Designing a nanobody against a gammaproteobacterial lipoprotein

The target is a lipoprotein from Gammaproteobacteria, or possibly one domain of it. Its site spans strands rich in aromatic and aliphatic side chains, together with loops bearing several polar and charged residues.

Target sequence: MKKLLAVCVIGLASFLSGCGDDGIYGSYVNKQYGVKLDVQKDVIKFRDSVFTVKEWDESKKPVYIARTQNKDLGSWTFKIEKVKQGVVYQGAVFEKD

Starting nanobody: QVQLVETGGGLVQPGGSLRLSCAASGFTFSNYNFGWARQVPGKGLEWVSYIADDGQSLYQSSVKGRFTISRDNAKSTVYLQMNSLKPEDTAVYYCARGLLSFLSFSDLSDYDYWGQGTQVTVSS

Computed backbone of the complex, before any changes:
């Protein structure tokens, strides 16, 4: 336990992150309807559609905003709120998978 | 009762334009997402376009650049402006109300109420 904290100690001038990483990236599911939401840095998959992320705006945490593009559907902006059990998207809870 | 009533269909020449309207009643219009779908003769029902409650919109690739979906919350009406019409656009066009909880842009099973449709015929 103490070794993990020592590894994360800020002794370097670098951008140290990832100790207890709790960012937005992950796989989520709405269990009531079986709807999947996969959030990655470069890609968001919502159900069976794949959206290429053009830009993240993380300035309004816990809300994460992704401007995306899908080659068939066009531009779409995802607004995803981080919550304790996963994320909220479009008023629905998606639990971490 | 929830109602969706499409108007504006008709006969038009190739290259022409039509504007479809979908008048909605029986629910709080501004809380809902909407789509257009079409029944092409000899084929199944296919999704055409989608508009979210915040005005973001999506299009099937075959109509992108020619069709524009829009909404007027004050009039509780959804529109489909159809330009550069082709014979392949001949179909019965339906307006549909999306479910509140989820977005599915091209999955027709995510729409819970449908209008009766309006015929669009593109022919010389």
């Amino acid at each position: 336990m103490k070794k993990l904290l020592a590894v994360c100690v800020i002794g370097l001038a670098s951008f140290l992150s990832g100790c207890g990483d709790d960012g937005i990236y992950g796989s989520y599911v709405n269990k009531q309807y079986g709807v999947k939401l996969d959030v990655q840095k470069d890609v968001i998959k919502f159900r069976d559609s794949v959206f290429t992320v053009k830009e993240w705006d993380e300035s309004k945490k816990p809300v994460y905003i992704a401007r995306t593009q899908n080659k068939d559907l066009g531009s779409w902006t995802f607004k995803i709120e981080k919550v304790k059990q996963g994320v909220v998207y479009q008023g629905a809870v998606f639990e971490k998978d | 009762q929830v109602q969706l009533v499409e108007t504006g269909g008709g006969l038009v020449q190739p290259g022409g334009s039509l504007r479809l309207s979908c008048a909605a009643s029986g629910f709080t219009f501004s809380n809902y997402n909407f789509g257009w779908a079409r029944q092409v003769p000899g084929k199944g029902l296919e999704w055409v376009s989608y508009i979210a409650d915040d005005g973001q919109s999506l299009y099937q690739s075959s109509v992108k650049g020619r069709f524009t979906i829009s909404r007027d919350n004050a009039k509780s009406t959804v529109y489909l402006q159809m330009n550069s019409l082709k014979p392949e656009d001949t179909a019965v066009y339906y307006c549909a109300r999306g479910l509140l909880s989820f977005l599915s842009f091209s999955d027709l099973s995510d729409y819970d109420y449908w209008g009766q449709g309006t015929q669009v015929t593109v022919s010389s």

Numbering runs sequentially along each chain rather than following an antibody scheme. All structures and outcomes here are computed predictions, and none has been confirmed by experiment.

At the start, the binder's CDR2 lies against the target strand from L73 to T77, with framework W47 also touching target L73. CDR3 reaches target Y33, F46 and Q90, among others, and its D107 and D110 form salt bridges with target R47. Every change is made to the binder and judged against the working design, meaning the best so far.

1. Problem: What does L103→V in CDR3 do? Solution: Predicted binding is about the same. Leucine rests against target F46, W76, Y89 and Q90, whereas the shorter valine reaches only Q90, and binder F105 loses target L73. The contacts do not explain why these losses cost so little. The starting sequence remains the working design.

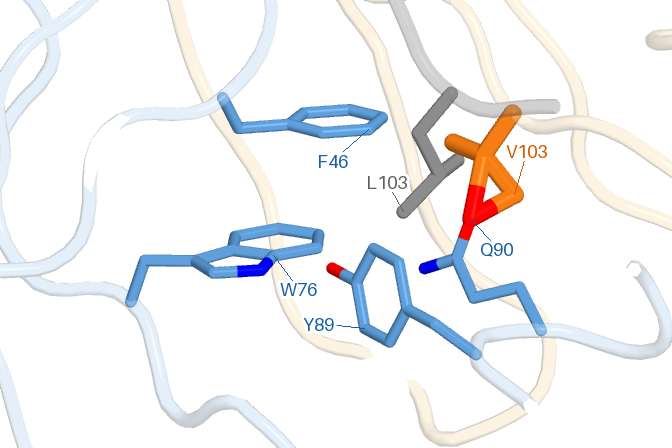
L103→V is shown with the old side chain gray, the new one orange, and target F46, W76, Y89 and Q90 blue. In every panel, a dashed line is a polar contact in that particular model; the discussion ignores those that don't recur across predictions.

2. Problem: How does Q56→T in CDR2 fare? Solution: It underperforms in silico. Glutamine lies against target W76 and T77 and hydrogen-bonds to the T77 backbone, while the variant cannot be placed reliably. Threonine is also polar, but may be too short to make that bond.

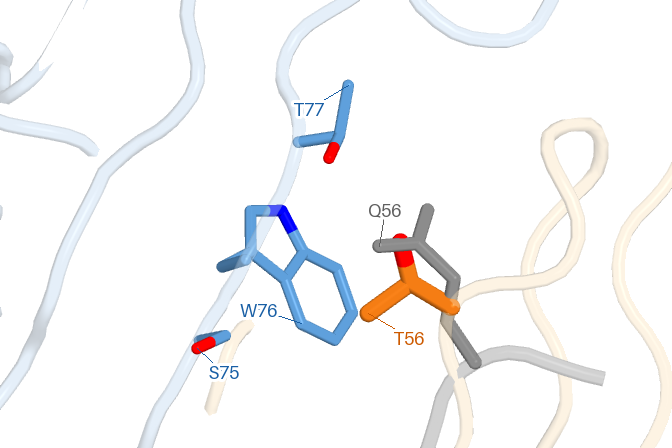
Q56→T is shown beside target S75, W76 and T77.

3. Problem: What about Q56→V at the same position? Solution: Predicted binding is weaker, and the binder's placement is uncertain. Valine's side chain cannot hydrogen-bond to the backbone of target T77, which suggests that glutamine's amide matters as well as its length. Q56 stays.

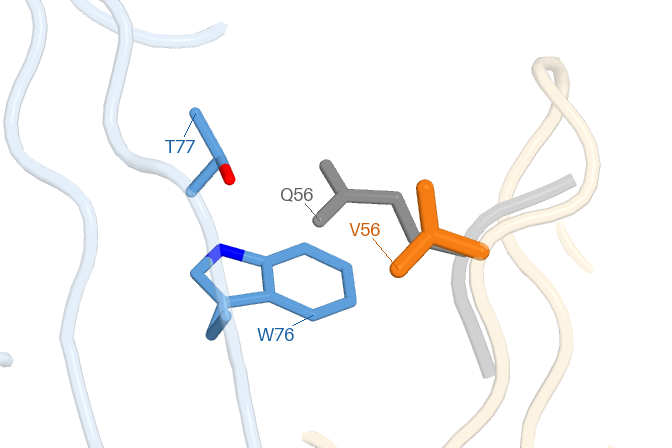
Q56→V is overlaid on the earlier pose by target W76 and T77.

4. Problem: What follows from L58→D/L100→Q, in CDR2 and CDR3? Solution: The modelled interface deteriorates. L58 covers target L73, G74 and W76, while L100 only grazes target Q90. No dependable pose emerges. Putting a charge against that nonpolar patch is the likelier cause, though neither change is tested alone.

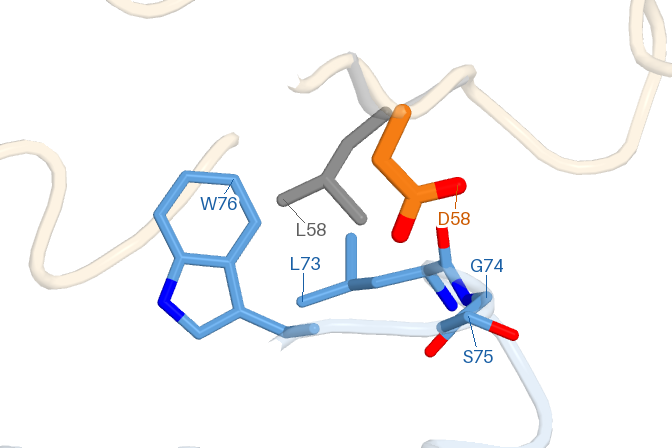
L58→D is overlaid on the earlier pose by target L73, G74, S75 and W76.

5. Problem: How does the CDR3 pair L103→T/F105→E compare? Solution: It is roughly level by the score and is not kept. Of leucine's partners, T103 retains only target F46, and E105 gives up phenylalanine's contacts with target F51, L73 and W76. The pose shifts, with binder F102 leaving target Y33 and V35 and binder N33 meeting target Q90. Why the outcome holds steady is unclear.

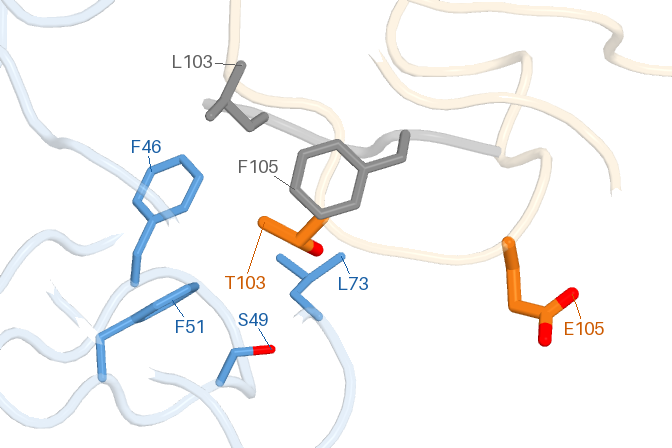
L103→T/F105→E is shown by target F46, S49, F51 and L73, with the old binder overlaid on the new pose.

6. Problem: What does N33→D/S106→Y, in CDR1 and CDR3, do? Solution: It is predicted to boost binding and becomes the working design. Neither original residue has a steady target contact, nor does D33. Y106, however, hydrogen-bonds to target S49 and leans on target L73. Its long ring and terminal hydroxyl plausibly suit this mixed surface, although the two changes are not separated.

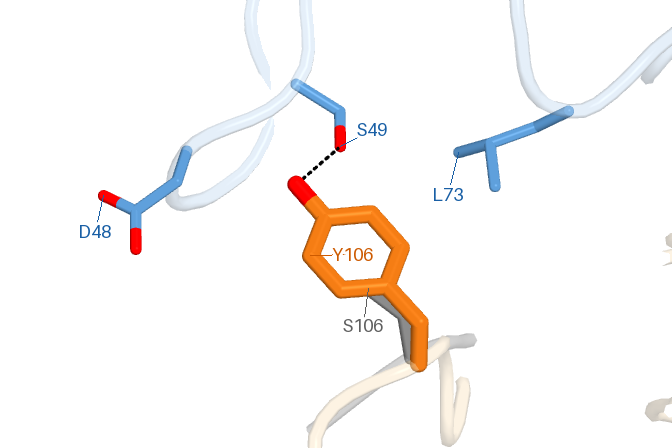
S106→Y is shown beside target D48, S49 and L73.

7. Problem: How does Q56→V/F105→L, in CDR2 and CDR3, fare? Solution: Predicted binding is far weaker, and no reliable arrangement is found. Valine removes the hydrogen bond to target T77, and leucine replaces a ring now lying against target F46 and F51. Valine alone is unfavorable in design 3, so it probably contributes here.

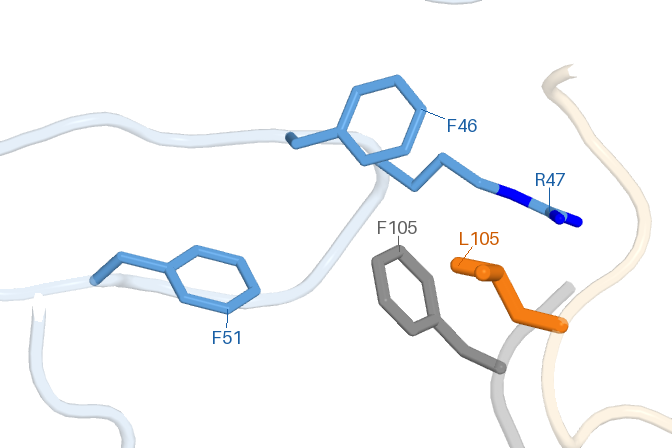
F105→L is shown beside target F46, R47 and F51.

8. Problem: What happens with Q56→M/S101→H, in CDR2 and CDR3? Solution: The design is far inferior by the score, with an unresolved pose. Methionine has roughly glutamine's reach but no amide to offer the backbone of target T77. S101 only brushes target Q90, though a bulkier histidine could bring a cost of its own.

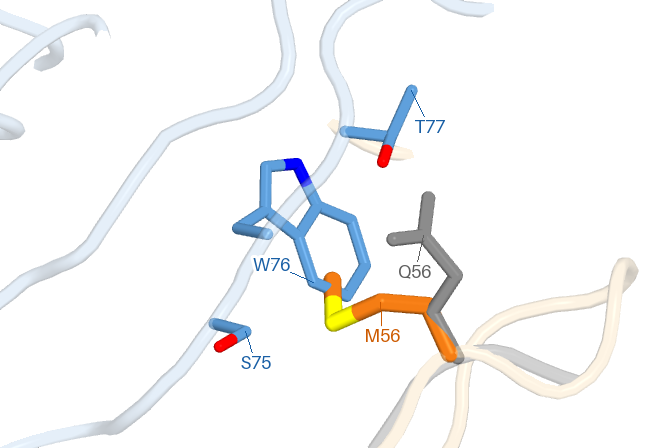
Q56→M is overlaid on the earlier pose by target S75, W76 and T77.

9. Problem: What is the effect of Q56→L/D107→E, in CDR2 and CDR3? Solution: It is predicted to diminish binding sharply, leaving the new contacts uncertain. Leucine cannot reproduce the hydrogen bond to target T77. D107 by now only skims target R47, and glutamate preserves its charge, so suspicion falls mainly on position 56.

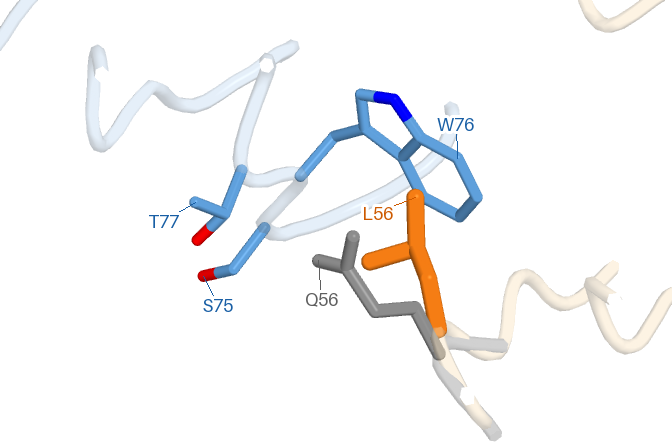
Q56→L is overlaid on the earlier pose by target S75, W76 and T77.

10. Problem: What does Y59→F in CDR2 do? Solution: Predicted binding is essentially unchanged. Tyrosine lightly touches target D72 and L73, while F59 makes a backbone-to-backbone hydrogen bond with target L73. The hydroxyl seems dispensable, but the working design keeps Y59.

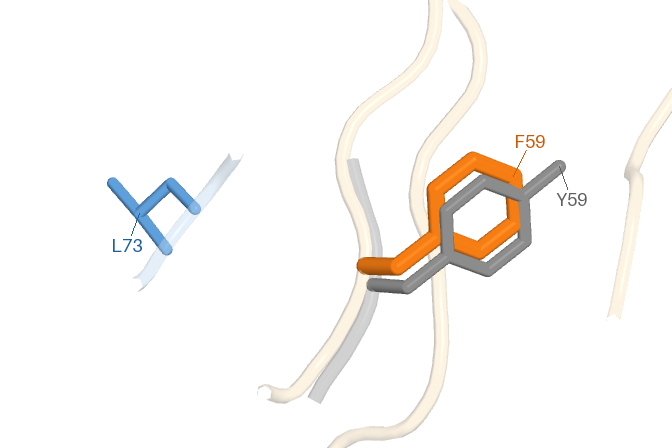
Y59→F is shown beside target L73.

11. Problem: How does Q56→F/F102→W, in CDR2 and CDR3, compare? Solution: The modelled interface deteriorates greatly, and the pose is doubtful. F102 nestles among target N30, Y33, V35, A92 and F94, where tryptophan may be too large. F56 also lacks the amide that bonds to target T77, so either change could be responsible.

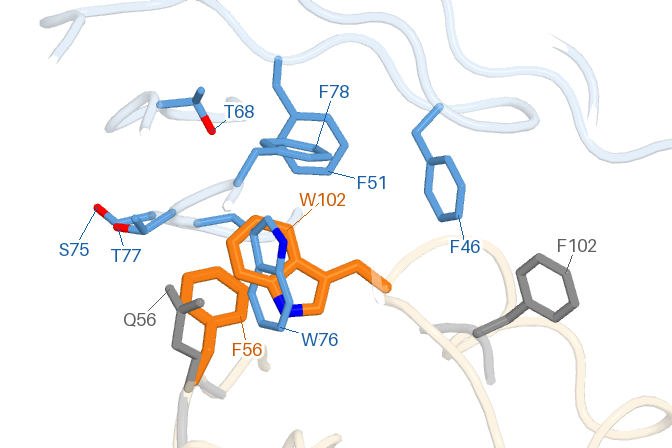
Q56→F/F102→W is overlaid on the earlier pose near target F46, F51, W76 and T77.

12. Problem: And Q56→Y/F102→Q, at the same two positions? Solution: It underperforms heavily in silico and has no trustworthy pose. Glutamine is probably a poor substitute for a ring against target Y33, V35 and F94. Tyrosine can hydrogen-bond, but its shape may not suit the approach to target T77.

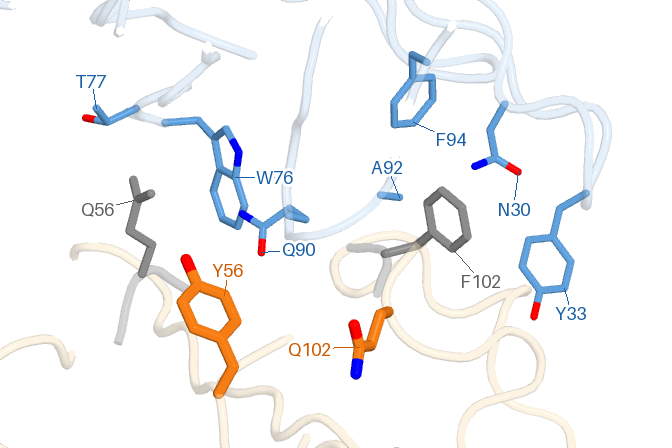
Q56→Y/F102→Q is shown near target N30, Y33, W76, T77 and F94.

13. Problem: What follows from D53→S/F105→I, in CDR2 and CDR3? Solution: Predicted binding is weaker. D53 has a glancing contact with target Q90, and serine has no steady partner. Isoleucine keeps phenylalanine's contact with target F46 but loses target F51. Either loss, or isoleucine's branching near the backbone, might matter.

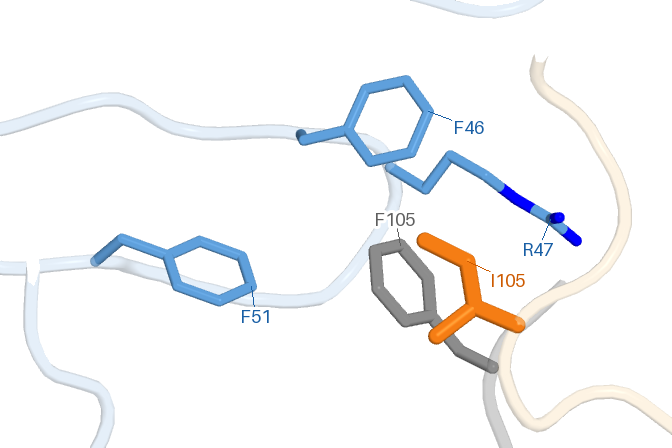
F105→I is shown beside target F46, R47 and F51.

14. Problem: How does the CDR3 pair L103→P/D107→V fare? Solution: The modelled interface improves, and both changes are carried forward. Beforehand, L103 and D107 each merely graze target R47. Now P103 fits against target F46, Y89 and Q90, and V107 lies along target R47. Binder Y50 gains a hydrogen bond to target Q90, and binder L99 and S101 reach target Y33 and G91 respectively, although binder F102 loses target F94. Proline may stiffen the loop in a useful shape, but valine could share the credit.

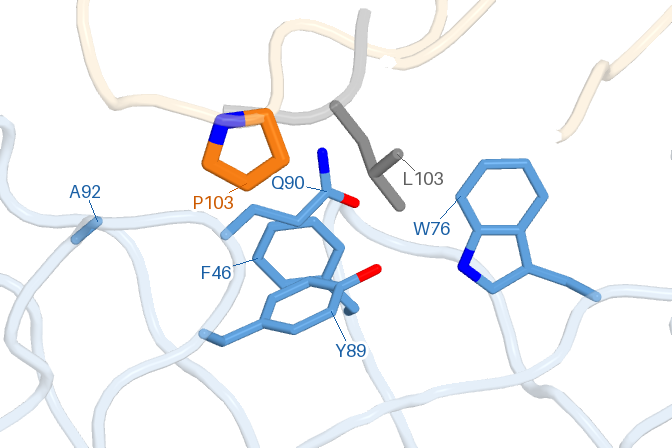
L103→P is shown beside target F46, W76, Y89, Q90 and A92.

15. Problem: What does P103→F in CDR3 do? Solution: It is inferior by the score, so proline stays. Phenylalanine keeps proline's partners and adds target W76 and a backbone hydrogen bond to target R47. However, the contacts just gained by binder Y50, L99 and S101 disappear. This suggests that the loop's overall fit counts for more than bulk at 103.

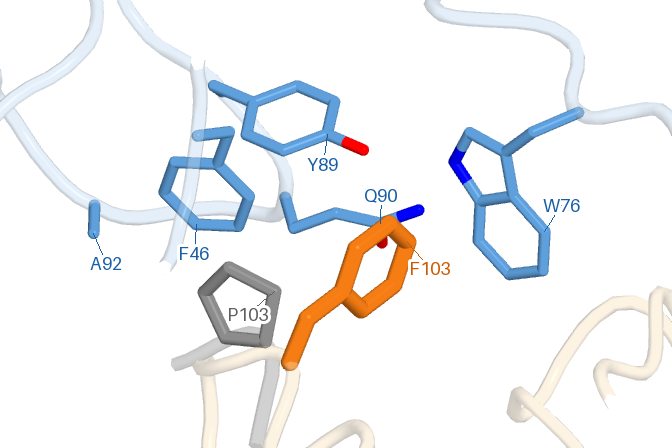
P103→F is shown beside target F46, W76, Y89, Q90 and A92.

16. Problem: What is the effect of S101→N in CDR3? Solution: Predicted binding is stronger, and N101 joins the working design. Both small polar residues sit against target G91, while elsewhere binder K64 gains a hydrogen bond to the backbone of target K71. A subtle reseating is possible, since the local contact does not explain the gain.

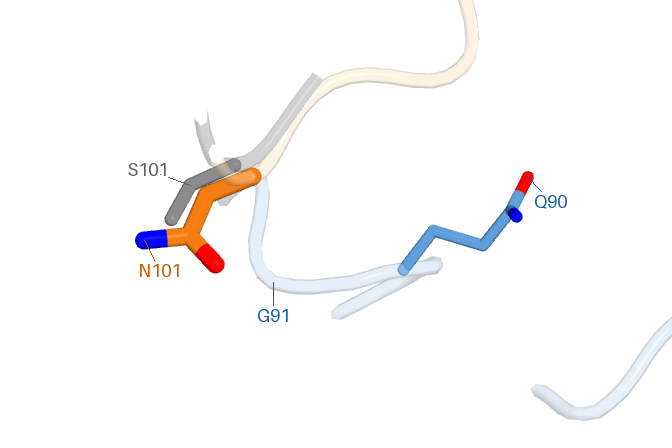
S101→N is shown beside target Q90 and G91.

17. Problem: How does the CDR2 pair Q56→Y/Y59→L compare? Solution: Predicted binding is much weaker, with no settled placement. Y59 has only marginal contact with target D72 and L73, whereas Q56 still engages target W76 and T77. Losing glutamine is the more plausible cause, though leucine is not tested alone.

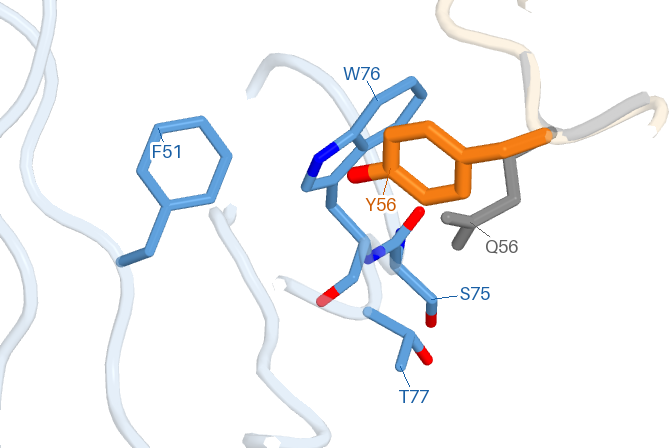
Q56→Y is overlaid on the earlier pose by target F51, S75, W76 and T77.

18. Problem: What happens with F105→G in CDR3? Solution: It outperforms the working design in silico and replaces it. Phenylalanine touches target F46, R47, F51 and W76, while glycine makes no lasting contact. Next door, binder Y106 moves a hydrogen bond from the backbone of target R47 to that of target D48. Glycine's flexibility may let the loop settle enough to outweigh the lost packing.

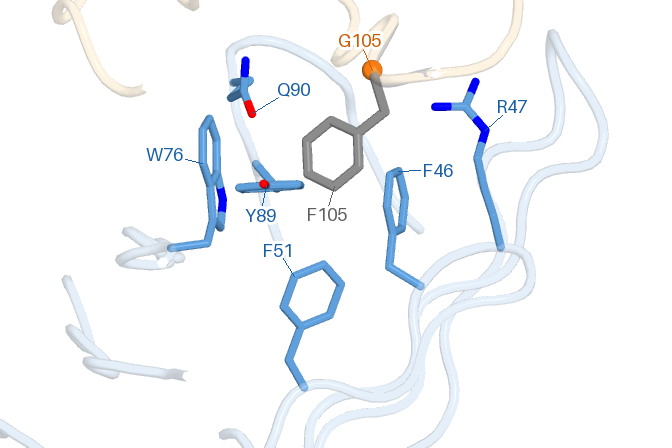
F105→G is shown near target F46, R47, F51 and W76.

19. Problem: What does L58→V in CDR2 do? Solution: It is predicted to diminish binding greatly, so leucine stays. Valine still touches target L73 and W76, but binder F102 loses target N30 and binder Y106 loses its bond to target D48. The shorter side chain may alter how the whole nanobody sits.

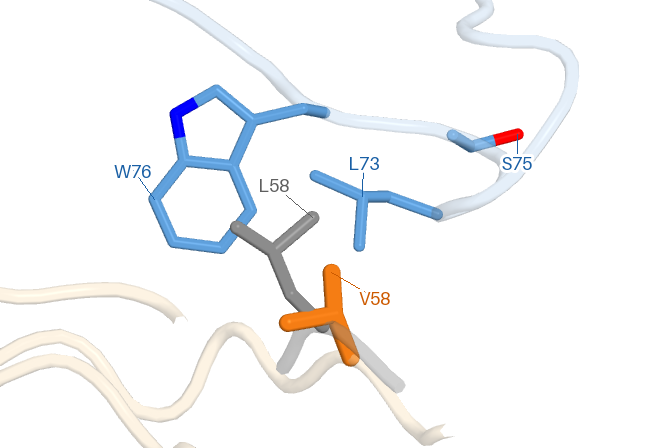
L58→V is shown beside target L73, S75 and W76.

The best overall is design 18, which carries N33→D/S101→N/L103→P/F105→G/S106→Y/D107→V. It is far superior to the start by the score, and its interface is predicted with confidence.

Final nanobody: QVQLVETGGGLVQPGGSLRLSCAASGFTFSNYDFGWARQVPGKGLEWVSYIADDGQSLYQSSVKGRFTISRDNAKSTVYLQMNSLKPEDTAVYYCARGLLNFPSGYVLSDYDYWGQGTQVTVSS

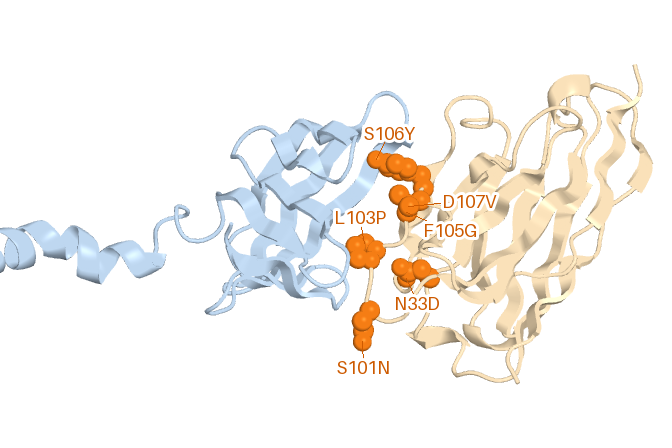
The final complex is shown with the target pale blue, the binder pale orange and the changed side chains as orange spheres.

Along the target strand from L73 to T77, the predictions favor keeping the binder's Q56 and L58. Glutamine appears to supply both the reach and the amide for the target T77 backbone, and every design that replaces it underperforms. Leucine covers target L73 and W76, supported by binder W47, Y50 and A52.

In CDR3, the predictions favor phenylalanine at 102 against target Y33, V35 and A92, a compact proline at 103, asparagine at 101, a flexible glycine at 105, and a tyrosine at 106 that both packs and hydrogen-bonds. Binder V107 lies against target R47. Polar contacts complete the modelled interface: binder D33 and Y50 hydrogen-bond to target Q90, and binder D54 and D110 form salt bridges with target K79 and R47 respectively.

The predictions argue against replacing Q56, shortening L58 or putting phenylalanine in place of P103. Less certainly, because those changes come in pairs, they also disfavor a charge at 58 and replacing F102. Extra contacts at a single CDR3 position appear to be worth less than a loop that fits as a whole.